Antibody edits at a helical site on a DUF3572 protein

How can an antibody cover a greasy patch of helices while also satisfying the glutamate and arginine that border it? Nonpolar side chains favor burial, but charged ones give up their water reluctantly unless offered a partner. This is the problem posed by the target, a DUF3572 domain-containing protein from Devosiaceae. All structures and binding changes described here are computational predictions, not experimental observations.

Target sequence: MGSALHLRDTLENNAQSLADLCLGYLAENPEELARFMDHAGYDPAALRGAVGSRHLATGLIDYFASNETILLALCANAGIRPEEFMRVWQRLNPAG

Starting antibody Fv: VH: EVQLVQSGAEVKKPGSSVKVSCKASGGNFLFDHFSWVRQAPGQGLEWMGGIFFILDLINYAQKFQGRVTITADESTSTAYMELSSLRSEDTAVYYCARIASDGTNELSWGQGTLVTVSS VL: NFMLTQPHSVSESPGKTVTISCTRSSGNIGSSGIYWYQQRPGSAPTTVIYRVTYRQSGVPDRFSGSIDSSSNSASLTISGLKTEDEADYYCQSFIILEGPGVFGGGTKLTVL

Predicted structure:
């Protein structure tokens, strides 16, 4: 059971890796995907255009960081510790 | 409740292409994932590829890479699979399968489309 | 790349319990969704179990799915066997965004 997150990679690479995991979780949980899109203001066309972007990556990481239930589920599924996830989130949000 | 209706049986010559459709009924299909699976006579199920509609994200089995094209039409809630350069070993029943966005995450199967490739 | 291995056939008497295994050759069985399908002769497959343990709507509770990490396998268990359970059963490993959707070779269940 390998970790998808490597602490020695760049912040950008780790953020994209986490965002990919977040999006994968939402793909498997369509009601939660709809909630994320409503929360973050995406319609389907905007979401398609945003895949791979820093803005979507940040939005995905923020959404999971603020929702403990899905954060813990994602981390368990991906084999990463929630504290590793939160460290990337904190580095993306240094003021707070 | 969710029904998948596939296009009718086809007889094709080697070297030609076939395009099979899979129309989903009911609801909003933007969050759906569609898989294409085939079954040759007397054999097991074989995954060919799939599409996640909302992301227009397509994955193909390596065996079919370069010969299969999967597309979707959101306005008609229809997924398509096109297989090119047909050979006799492509004779099979082709199925679509759908993970629906109705909150159940249940997987439904189409009725199947027989494609016969013969000279 | 990995394979899913199922027994070619299993048989058991009505009223008994049978377990059909689905063993992953490399990587972790728990890293993907696991699906179980039933297929009667001449018919399209139908879903029995989705996402490891959840029964498809309309499937009796005598069908259950599980994972055993130590053997790197998933299992379909059918208790209270009925003659109508006689069919081919397939497991599948699947992740929506990543593929591939690997199928096991199938298991023919005979109810004697």
């Amino acid at each position: 059971m390998g970790s998808a997150l490597h602490l020695r990679d760049t912040l950008e690479n780790n953020a994209q890796s986490l965002a990919d995991l977040c999006l994968g979780y939402l793909a498997e949980n369509p009601e939660e995907l709809a909630r994320f899109m409503d929360h973050a203001g995406y319609d389907p066309a905007a979401l398609r255009g945003a895949v791979g972007s820093r803005h979507l990556a940040t939005g995905l990481i923020d959404y999971f960081a603020s929702n403990e239930t899905i954060l813990l589920a994602l981390c368990a599924n991906a084999g990463i510790r929630p504290e590793e996830f939160m460290r990337v989130w904190q580095r993306l949000n240094p003021a707070g | 409740e969710v029904q998948l209706v596939q296009s009718g049986a086809e007889v094709k010559k080697p070297g030609s292409s076939v395009k099979v459709s899979c129309k989903a009924s009911g609801g909003n299909f933007l969050f759906d994932h569609f898989s294409w699976v085939r079954q040759a006579p007397g054999q097991g199920l074989e995954w060919m590829g799939g599409i996640f509609f909302i992301l227009d994200l397509i994955n193909y089995a390596q065996k079919f890479q370069g010969r299969v094209t999967i597309t979707a039409d959101e306005s008609t809630s229809t997924a398509y699979m096109e297989l090119s350069s047909l050979r006799s070993e492509d004779t099979a029943v082709y199925y679509c399968a759908r993970i629906a966005s109705d909150g159940t995450n249940e997987l439904s199967w189409g009725q199947g489309t027989l494609v016969t490739v013969s000279s | 790349n990995f394979m899913l291995t199922q027994p070619h056939s299993v048989s058991e008497s009505p009223g008994k319990t049978v377990t059909i295994s689905c063993t992953r050759s490399s990587g972790n069985i728990g890293s993907s969704g696991i699906y179980w399908y039933q297929q009667r002769p001449g018919s399209a497959p139908t879903t029995v179990i989705y996402r490891v343990t959840y029964r498809q709507s309309g499937v009796p509770d005598r069908f259950s799915g599980s994972i055993d990490s130590s053997s790197n396998s998933a299992s379909l268990t059918i208790s209270g066997l009925k003659t109508e359970d006689e069919a081919d059963y397939y497991c599948q490993s699947f992740i929506i965004l990543e593929g591939p959707g690997v199928f096991g070779g199938g298991t023919k269940l005979t109810v004697l």

Numbering is sequential along each chain, and antibody residues are marked heavy or light. At the start, the heavy chain covers nonpolar target residues such as Leu33, Met37 and Leu47 and hydrogen-bonds to target Arg48, while the light chain gathers around target Ala27 and Glu28. Each mutant is made from and compared with the working design, the best so far.

Q: What happens on changing heavy isoleucine 54 to leucine and light arginine 51 to serine? The isoleucine, in CDR-H2, lies against target Leu33, Met37 and Leu47 and makes a backbone hydrogen bond to target Arg48. The arginine, in CDR-L2, forms a salt bridge with target Glu28.

A: Predicted binding is weaker, and neither edit is kept. The mutant cannot be placed reliably on the target. Moving the side chain's branch point may spoil the fit, but the two edits cannot be judged separately.

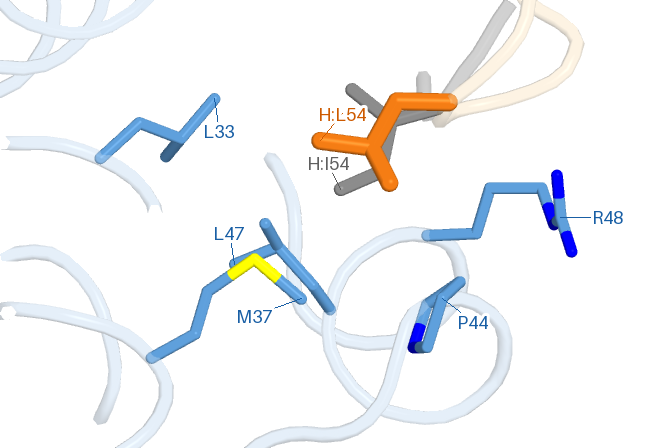
Heavy isoleucine 54 to leucine near target Leu33, Met37, Leu47 and Arg48, with the old side chain gray, the new one orange and target residues blue. These views use one predicted model apiece and draw its polar contacts as dashes; the text goes by what most predictions agree on, which may be fewer bonds.

Q: What about light isoleucine 96 to phenylalanine? This CDR-L3 residue rests on target Ala27 and Glu28, with a backbone hydrogen bond to the latter.

A: The mutant is expected to be a weaker binder, so isoleucine stays. Its contacts are uncertain, but a rigid ring may be too bulky so near the helix.

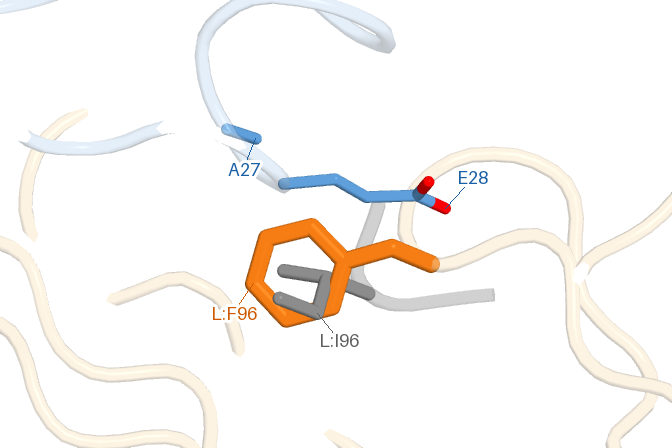
Light isoleucine 96 to phenylalanine beside target Ala27 and Glu28.

Q: How does heavy isoleucine 54 to phenylalanine fare among target Leu33, Met37 and Leu47?

A: Predicted binding is weaker, and the edit is dropped. No dependable structure emerges. Both side chains are nonpolar, which suggests that size or shape matters here.

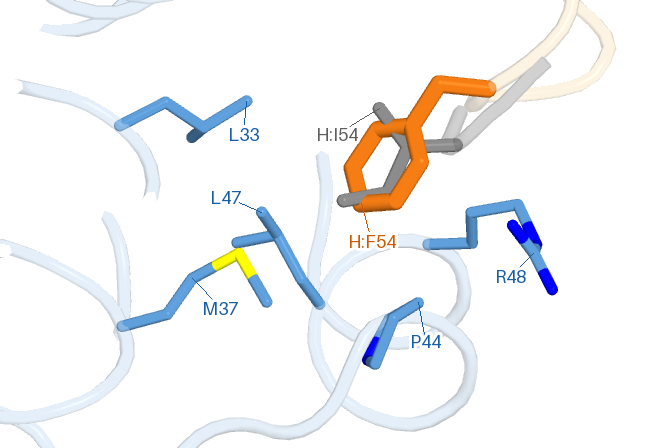
Heavy isoleucine 54 to phenylalanine among target Leu33, Met37 and Leu47.

Q: What follows from heavy alanine 100 to glutamine with light arginine 51 to proline? The alanine, in CDR-H3, has no lasting target contact, while the arginine pairs with target Glu28.

A: Predicted binding is essentially unchanged, and the working design stands. The glutamine grazes target Pro30, and the proline makes no consistent contact. The salt bridge may be worth little, as is common for exposed charge pairs, unless the glutamine offsets its loss.

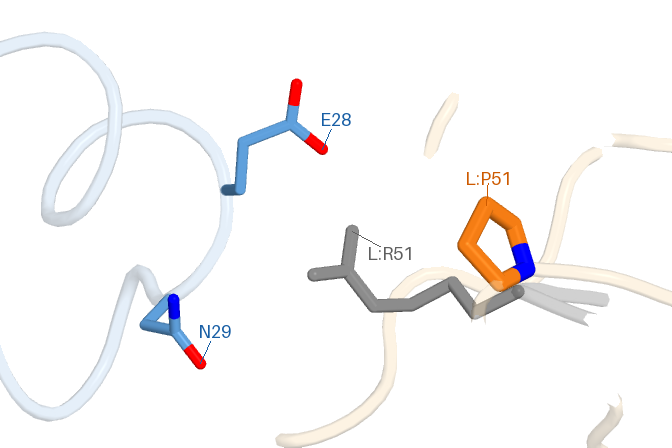
Light arginine 51 to proline near target Glu28 and Asn29.

Q: What does light isoleucine 95 to lysine do? This CDR-L3 isoleucine only brushes target Glu28.

A: The mutant is expected to be a stronger binder and becomes the working design. The lysine settles against target Glu28, where its reach and positive charge plausibly suit the acid, although no salt bridge is modelled. Elsewhere, heavy Leu55 and Leu57 gain contact with target Val51, and light Leu97 leaves target Gly24.

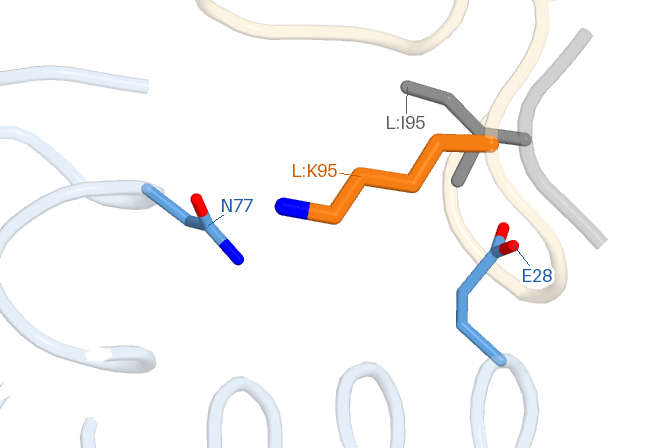
Light isoleucine 95 to lysine with target Glu28 and Asn77.

Q: What about heavy phenylalanine 52 to arginine? The ring, in CDR-H2, covers target Ala27 and Leu33.

A: Predicted binding is much weaker, so phenylalanine remains. The mutant's placement is unclear, but putting a charge on this nonpolar surface is probably costly.

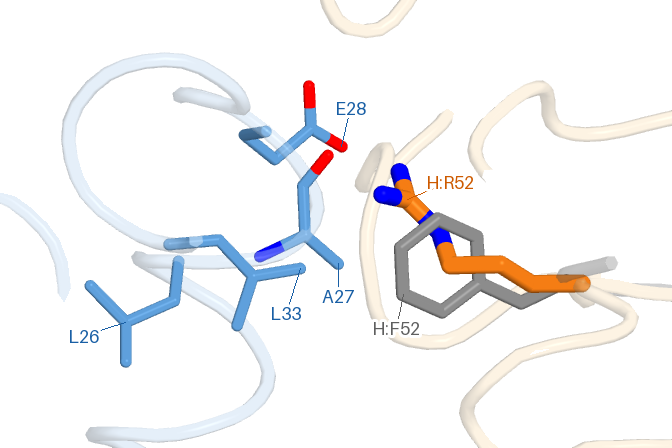
Heavy phenylalanine 52 to arginine, overlaid on the working design's pose near target Ala27 and Leu33.

Q: How does heavy phenylalanine 52 to alanine fare with heavy leucine 55 to isoleucine? The ring meets target Ala27 and Leu33, and the leucine, in the same loop, meets target Leu23, Leu47 and Val51.

A: This is expected to be a much weaker binder and is set aside. Its contacts cannot be assigned with confidence. Removing the ring likely leaves a gap, though the altered branching at heavy position 55 may contribute.

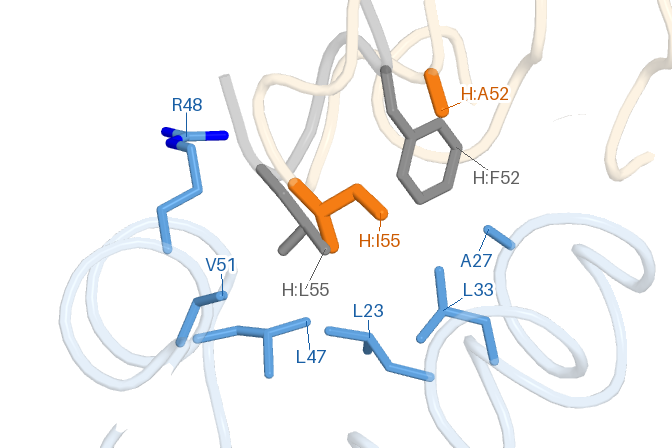
Heavy phenylalanine 52 to alanine and leucine 55 to isoleucine near target Leu23, Ala27, Leu33 and Leu47.

Q: What comes of heavy isoleucine 54 to leucine plus heavy leucine 57 to aspartate? The isoleucine now touches target Met37 and Pro44, keeping its backbone bond to target Arg48. The leucine, also in CDR-H2, touches target Val51.

A: Predicted binding is far weaker, and both edits are discarded. There is no reliable pose. Leucine at heavy position 54 again accompanies a loss, but the new charge beside a nonpolar patch could also be responsible.

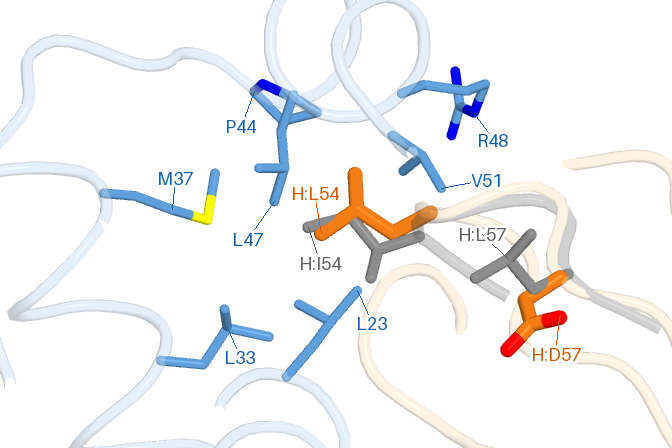
Heavy isoleucine 54 to leucine and leucine 57 to aspartate, overlaid on the working design's pose near target Met37, Pro44 and Val51.

Q: And heavy isoleucine 54 to glutamate, where the old side chain meets target Met37 and Pro44?

A: The mutant is expected to be a far weaker binder and is not kept. Its geometry is unresolved, but a carboxylate would presumably shed water here with little in return.

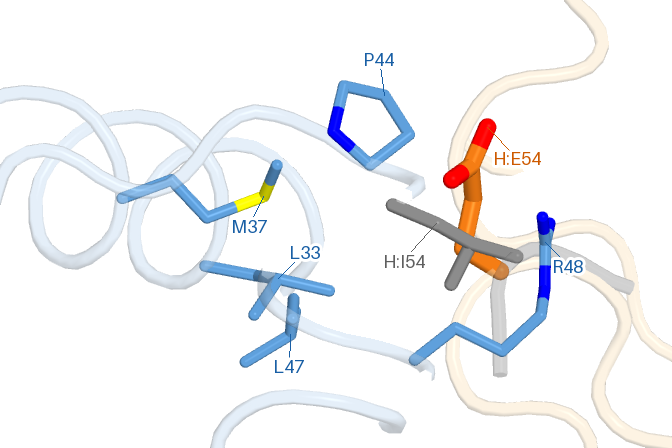
Heavy isoleucine 54 to glutamate, overlaid on the working design's pose near target Met37, Pro44 and Arg48.

Q: What happens with heavy leucine 55 to histidine and light serine 31 to aspartate? The leucine sits among target Leu23, Leu47 and Val51, while the serine, in CDR-L1, skims target Asn77.

A: Predicted binding is much weaker, and neither edit carries forward. No clear binding arrangement appears. A polar ring in a hydrophobic cluster is a plausible cause, though the aspartate cannot be excluded.

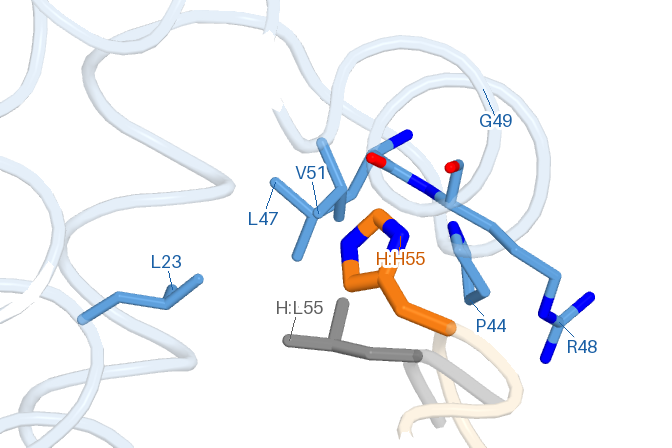
Heavy leucine 55 to histidine, overlaid on the working design's pose near target Leu23, Leu47 and Val51.

Q: What about heavy isoleucine 54 to aspartate with heavy leucine 55 to tryptophan? Together the old side chains cover target Leu23, Met37, Pro44, Leu47 and Val51.

A: A far weaker binder is expected, so the working design holds. The new contacts are uncertain. A buried charge, an oversized ring or both could disrupt the packing.

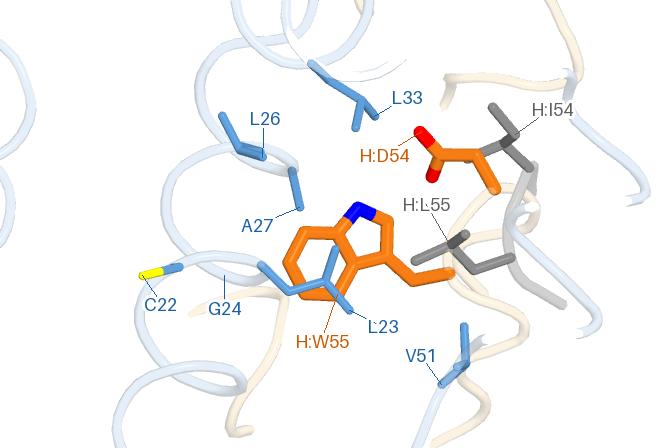
Heavy leucine 55 to tryptophan and isoleucine 54 to aspartate, overlaid on the working design's pose near target Leu23, Leu33 and Val51.

Q: How does light isoleucine 96 to valine fare, where the isoleucine lies on target Ala27 and Glu28?

A: Predicted binding is weaker, and isoleucine is retained. Valine keeps the same partners and the backbone hydrogen bond. Heavy Phe31 loses target Pro30 and heavy Leu55 and Leu57 lose target Val51, while light Leu97 regains target Gly24. Being a carbon smaller, valine may fill the space less well.

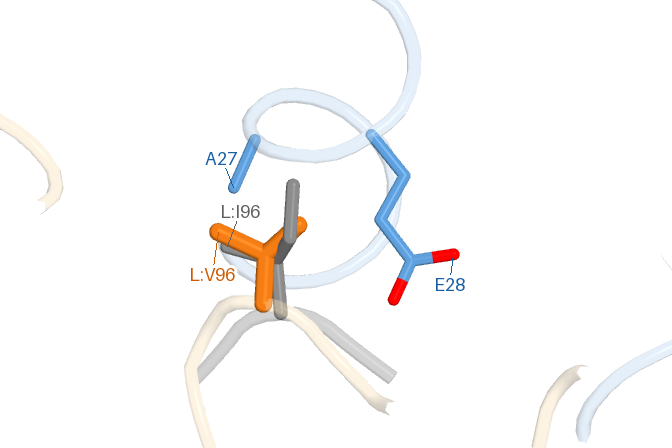
Light isoleucine 96 to valine beside target Ala27 and Glu28.

Q: What follows from heavy asparagine 105 to arginine with light isoleucine 96 to tryptophan? The asparagine, in CDR-H3, grazes target Glu28 and Pro30, and the isoleucine contacts target Ala27 and Glu28.

A: The mutant is expected to be a much weaker binder and is dropped. It has no trustworthy pose. Crowding by tryptophan would fit the earlier phenylalanine result at this position, but the arginine may share the blame.

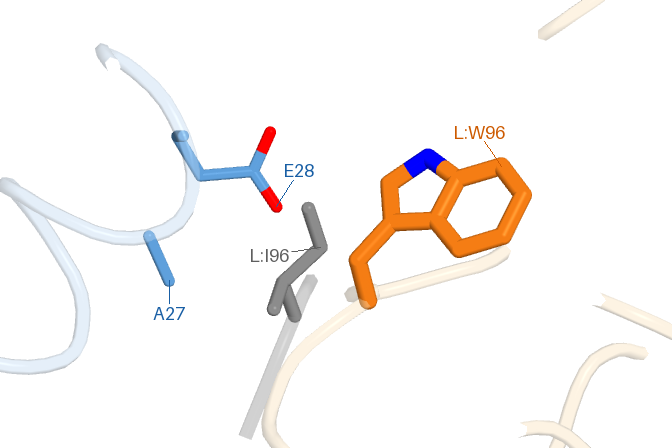
Light isoleucine 96 to tryptophan beside target Ala27 and Glu28.

Q: What about heavy asparagine 105 to phenylalanine with light lysine 95 to alanine? The asparagine skims target Glu28 and Pro30, while the lysine leans on that glutamate.

A: Predicted binding is weaker, so both old residues stay. The ring lies against target Asn29 and Pro30, but the alanine scarcely reaches target Glu28. Heavy Phe52 loses target Leu33, heavy Leu55 and Leu57 lose target Val51, and light Leu97 gains target Gly24. Removing the lysine may cost more than the ring supplies.

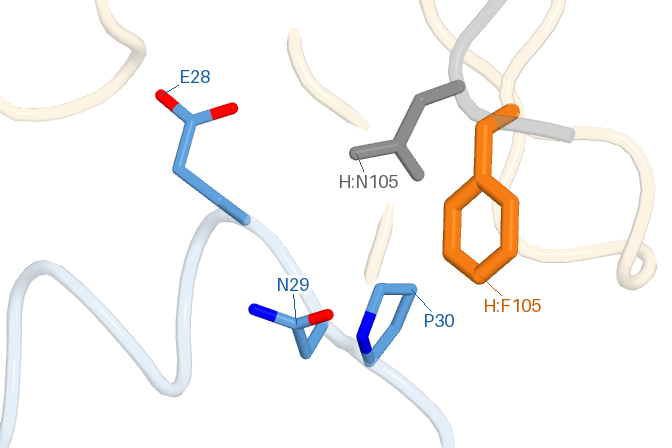
Heavy asparagine 105 to phenylalanine near target Glu28, Asn29 and Pro30.

Q: What does heavy isoleucine 54 to methionine do at the contact with target Met37 and Pro44?

A: Predicted binding is far weaker, and the edit is rejected. The complex cannot be modelled with confidence. Methionine is nonpolar but flexible and unbranched, so isoleucine's compact shape seems to be what this spot favors.

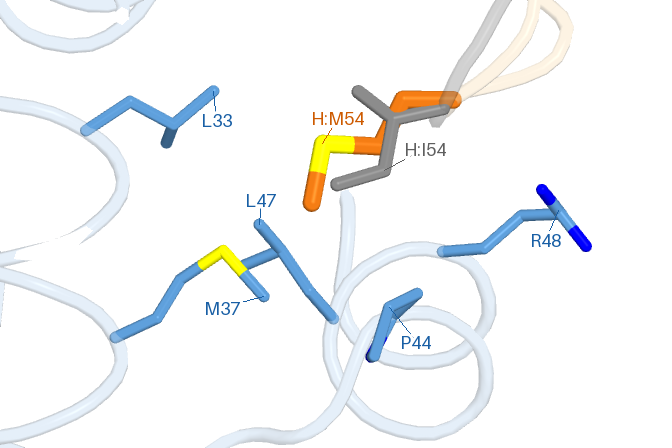
Heavy isoleucine 54 to methionine near target Met37, Pro44 and Arg48.

Q: How does heavy glycine 103 to valine fare alongside light isoleucine 96 to valine? The glycine, in CDR-H3, brushes target Glu31, and the isoleucine rests on target Ala27 and Glu28.

A: The mutant is expected to be a weaker binder and is set aside. Heavy Val103 finds no stable partner, while light Val96 keeps the isoleucine's contacts. Again heavy Phe52 loses target Leu33, the contacts with target Val51 lapse, and light Leu97 gains target Gly24. The light-chain edit, unfavorable alone, could account for this.

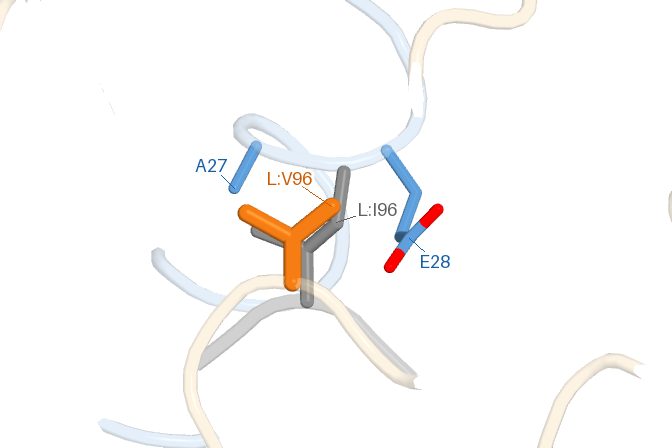
Light isoleucine 96 to valine with target Ala27 and Glu28.

Q: What comes of heavy phenylalanine 53 to proline with light glycine 33 to phenylalanine? The old ring, in CDR-H2, belongs to a residue that now only grazes target Arg48. The glycine, in CDR-L1, has no lasting target contact.

A: Predicted binding is stronger, and both edits join the working design. The proline makes a backbone hydrogen bond to target Arg48, as this position does in the starting design, and the new ring lies against target Glu28. Proline may steady the loop while the ring adds contact surface, but neither edit is tested alone.

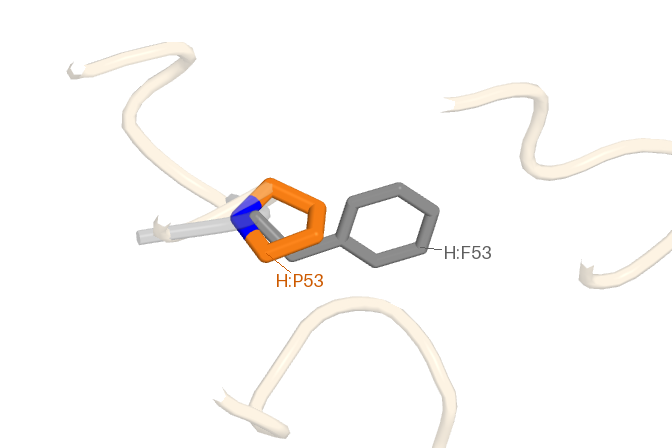
Heavy phenylalanine 53 to proline, with no target residue near enough to be drawn.

Q: What happens on changing heavy leucine 57 to histidine, where the leucine touches target Val51?

A: The mutant is expected to be a stronger binder and becomes the working design. The histidine makes no consistent target contact, heavy Leu55 loses target Val51, and heavy Asp56 loses its packing against target Arg48. These contacts do not explain the gain.

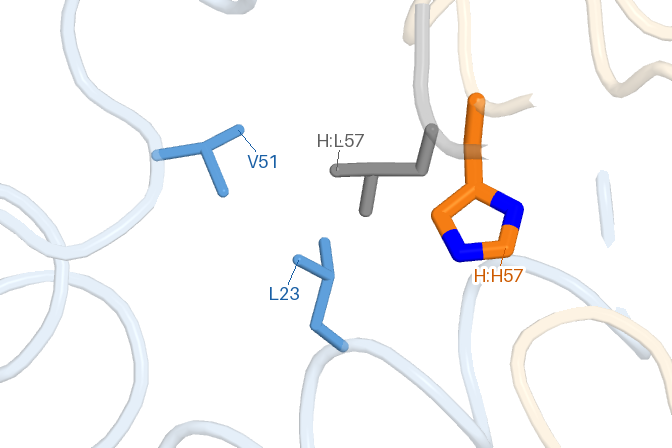
Heavy leucine 57 to histidine near target Leu23 and Val51.

The best design overall combines heavy Pro53 and His57 with light Phe33 and Lys95, and its predicted binding is far stronger than that of the start.

Its sequence: VH: EVQLVQSGAEVKKPGSSVKVSCKASGGNFLFDHFSWVRQAPGQGLEWMGGIFPILDHINYAQKFQGRVTITADESTSTAYMELSSLRSEDTAVYYCARIASDGTNELSWGQGTLVTVSS VL: NFMLTQPHSVSESPGKTVTISCTRSSGNIGSSFIYWYQQRPGSAPTTVIYRVTYRQSGVPDRFSGSIDSSSNSASLTISGLKTEDEADYYCQSFKILEGPGVFGGGTKLTVL

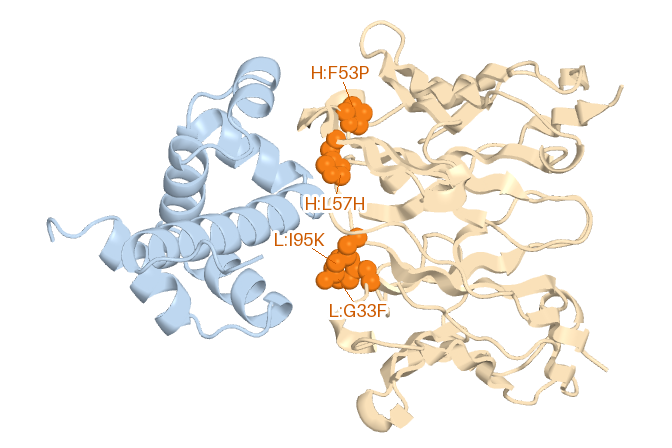
The whole final complex, with the target pale blue, the antibody pale orange and side chains that differ from the start as orange spheres.

The predictions favor a closely fitted nonpolar core. In the confidently modelled final interface, heavy Leu30 meets target Pro44, heavy Phe31 covers target Pro30, Leu33, Ala34 and Met37, and light Leu97 meets target Leu23 and Ala27, though none of these antibody residues is varied. Among tested positions, the preferences are aromatic heavy Phe52 over target Ala27 and Leu33, aliphatic heavy Leu55 against target Leu23 and Leu47, and beta-branched isoleucine at heavy 54 and light 96.

At the charged borders, the favored design makes backbone hydrogen bonds from heavy Pro53 and Ile54 to target Arg48 and from light Ile96 to target Glu28. Near that glutamate, the predictions favor lysine at light 95 and, together with the heavy-chain proline, a ring at light 33. The salt bridge from light Arg51 persists but may be dispensable, as may contact with target Val51, and histidine is preferred to leucine at heavy 57. What the predictions discourage is charge in the nonpolar core, a large ring in place of either key isoleucine, and even conservative swaps that alter their shape.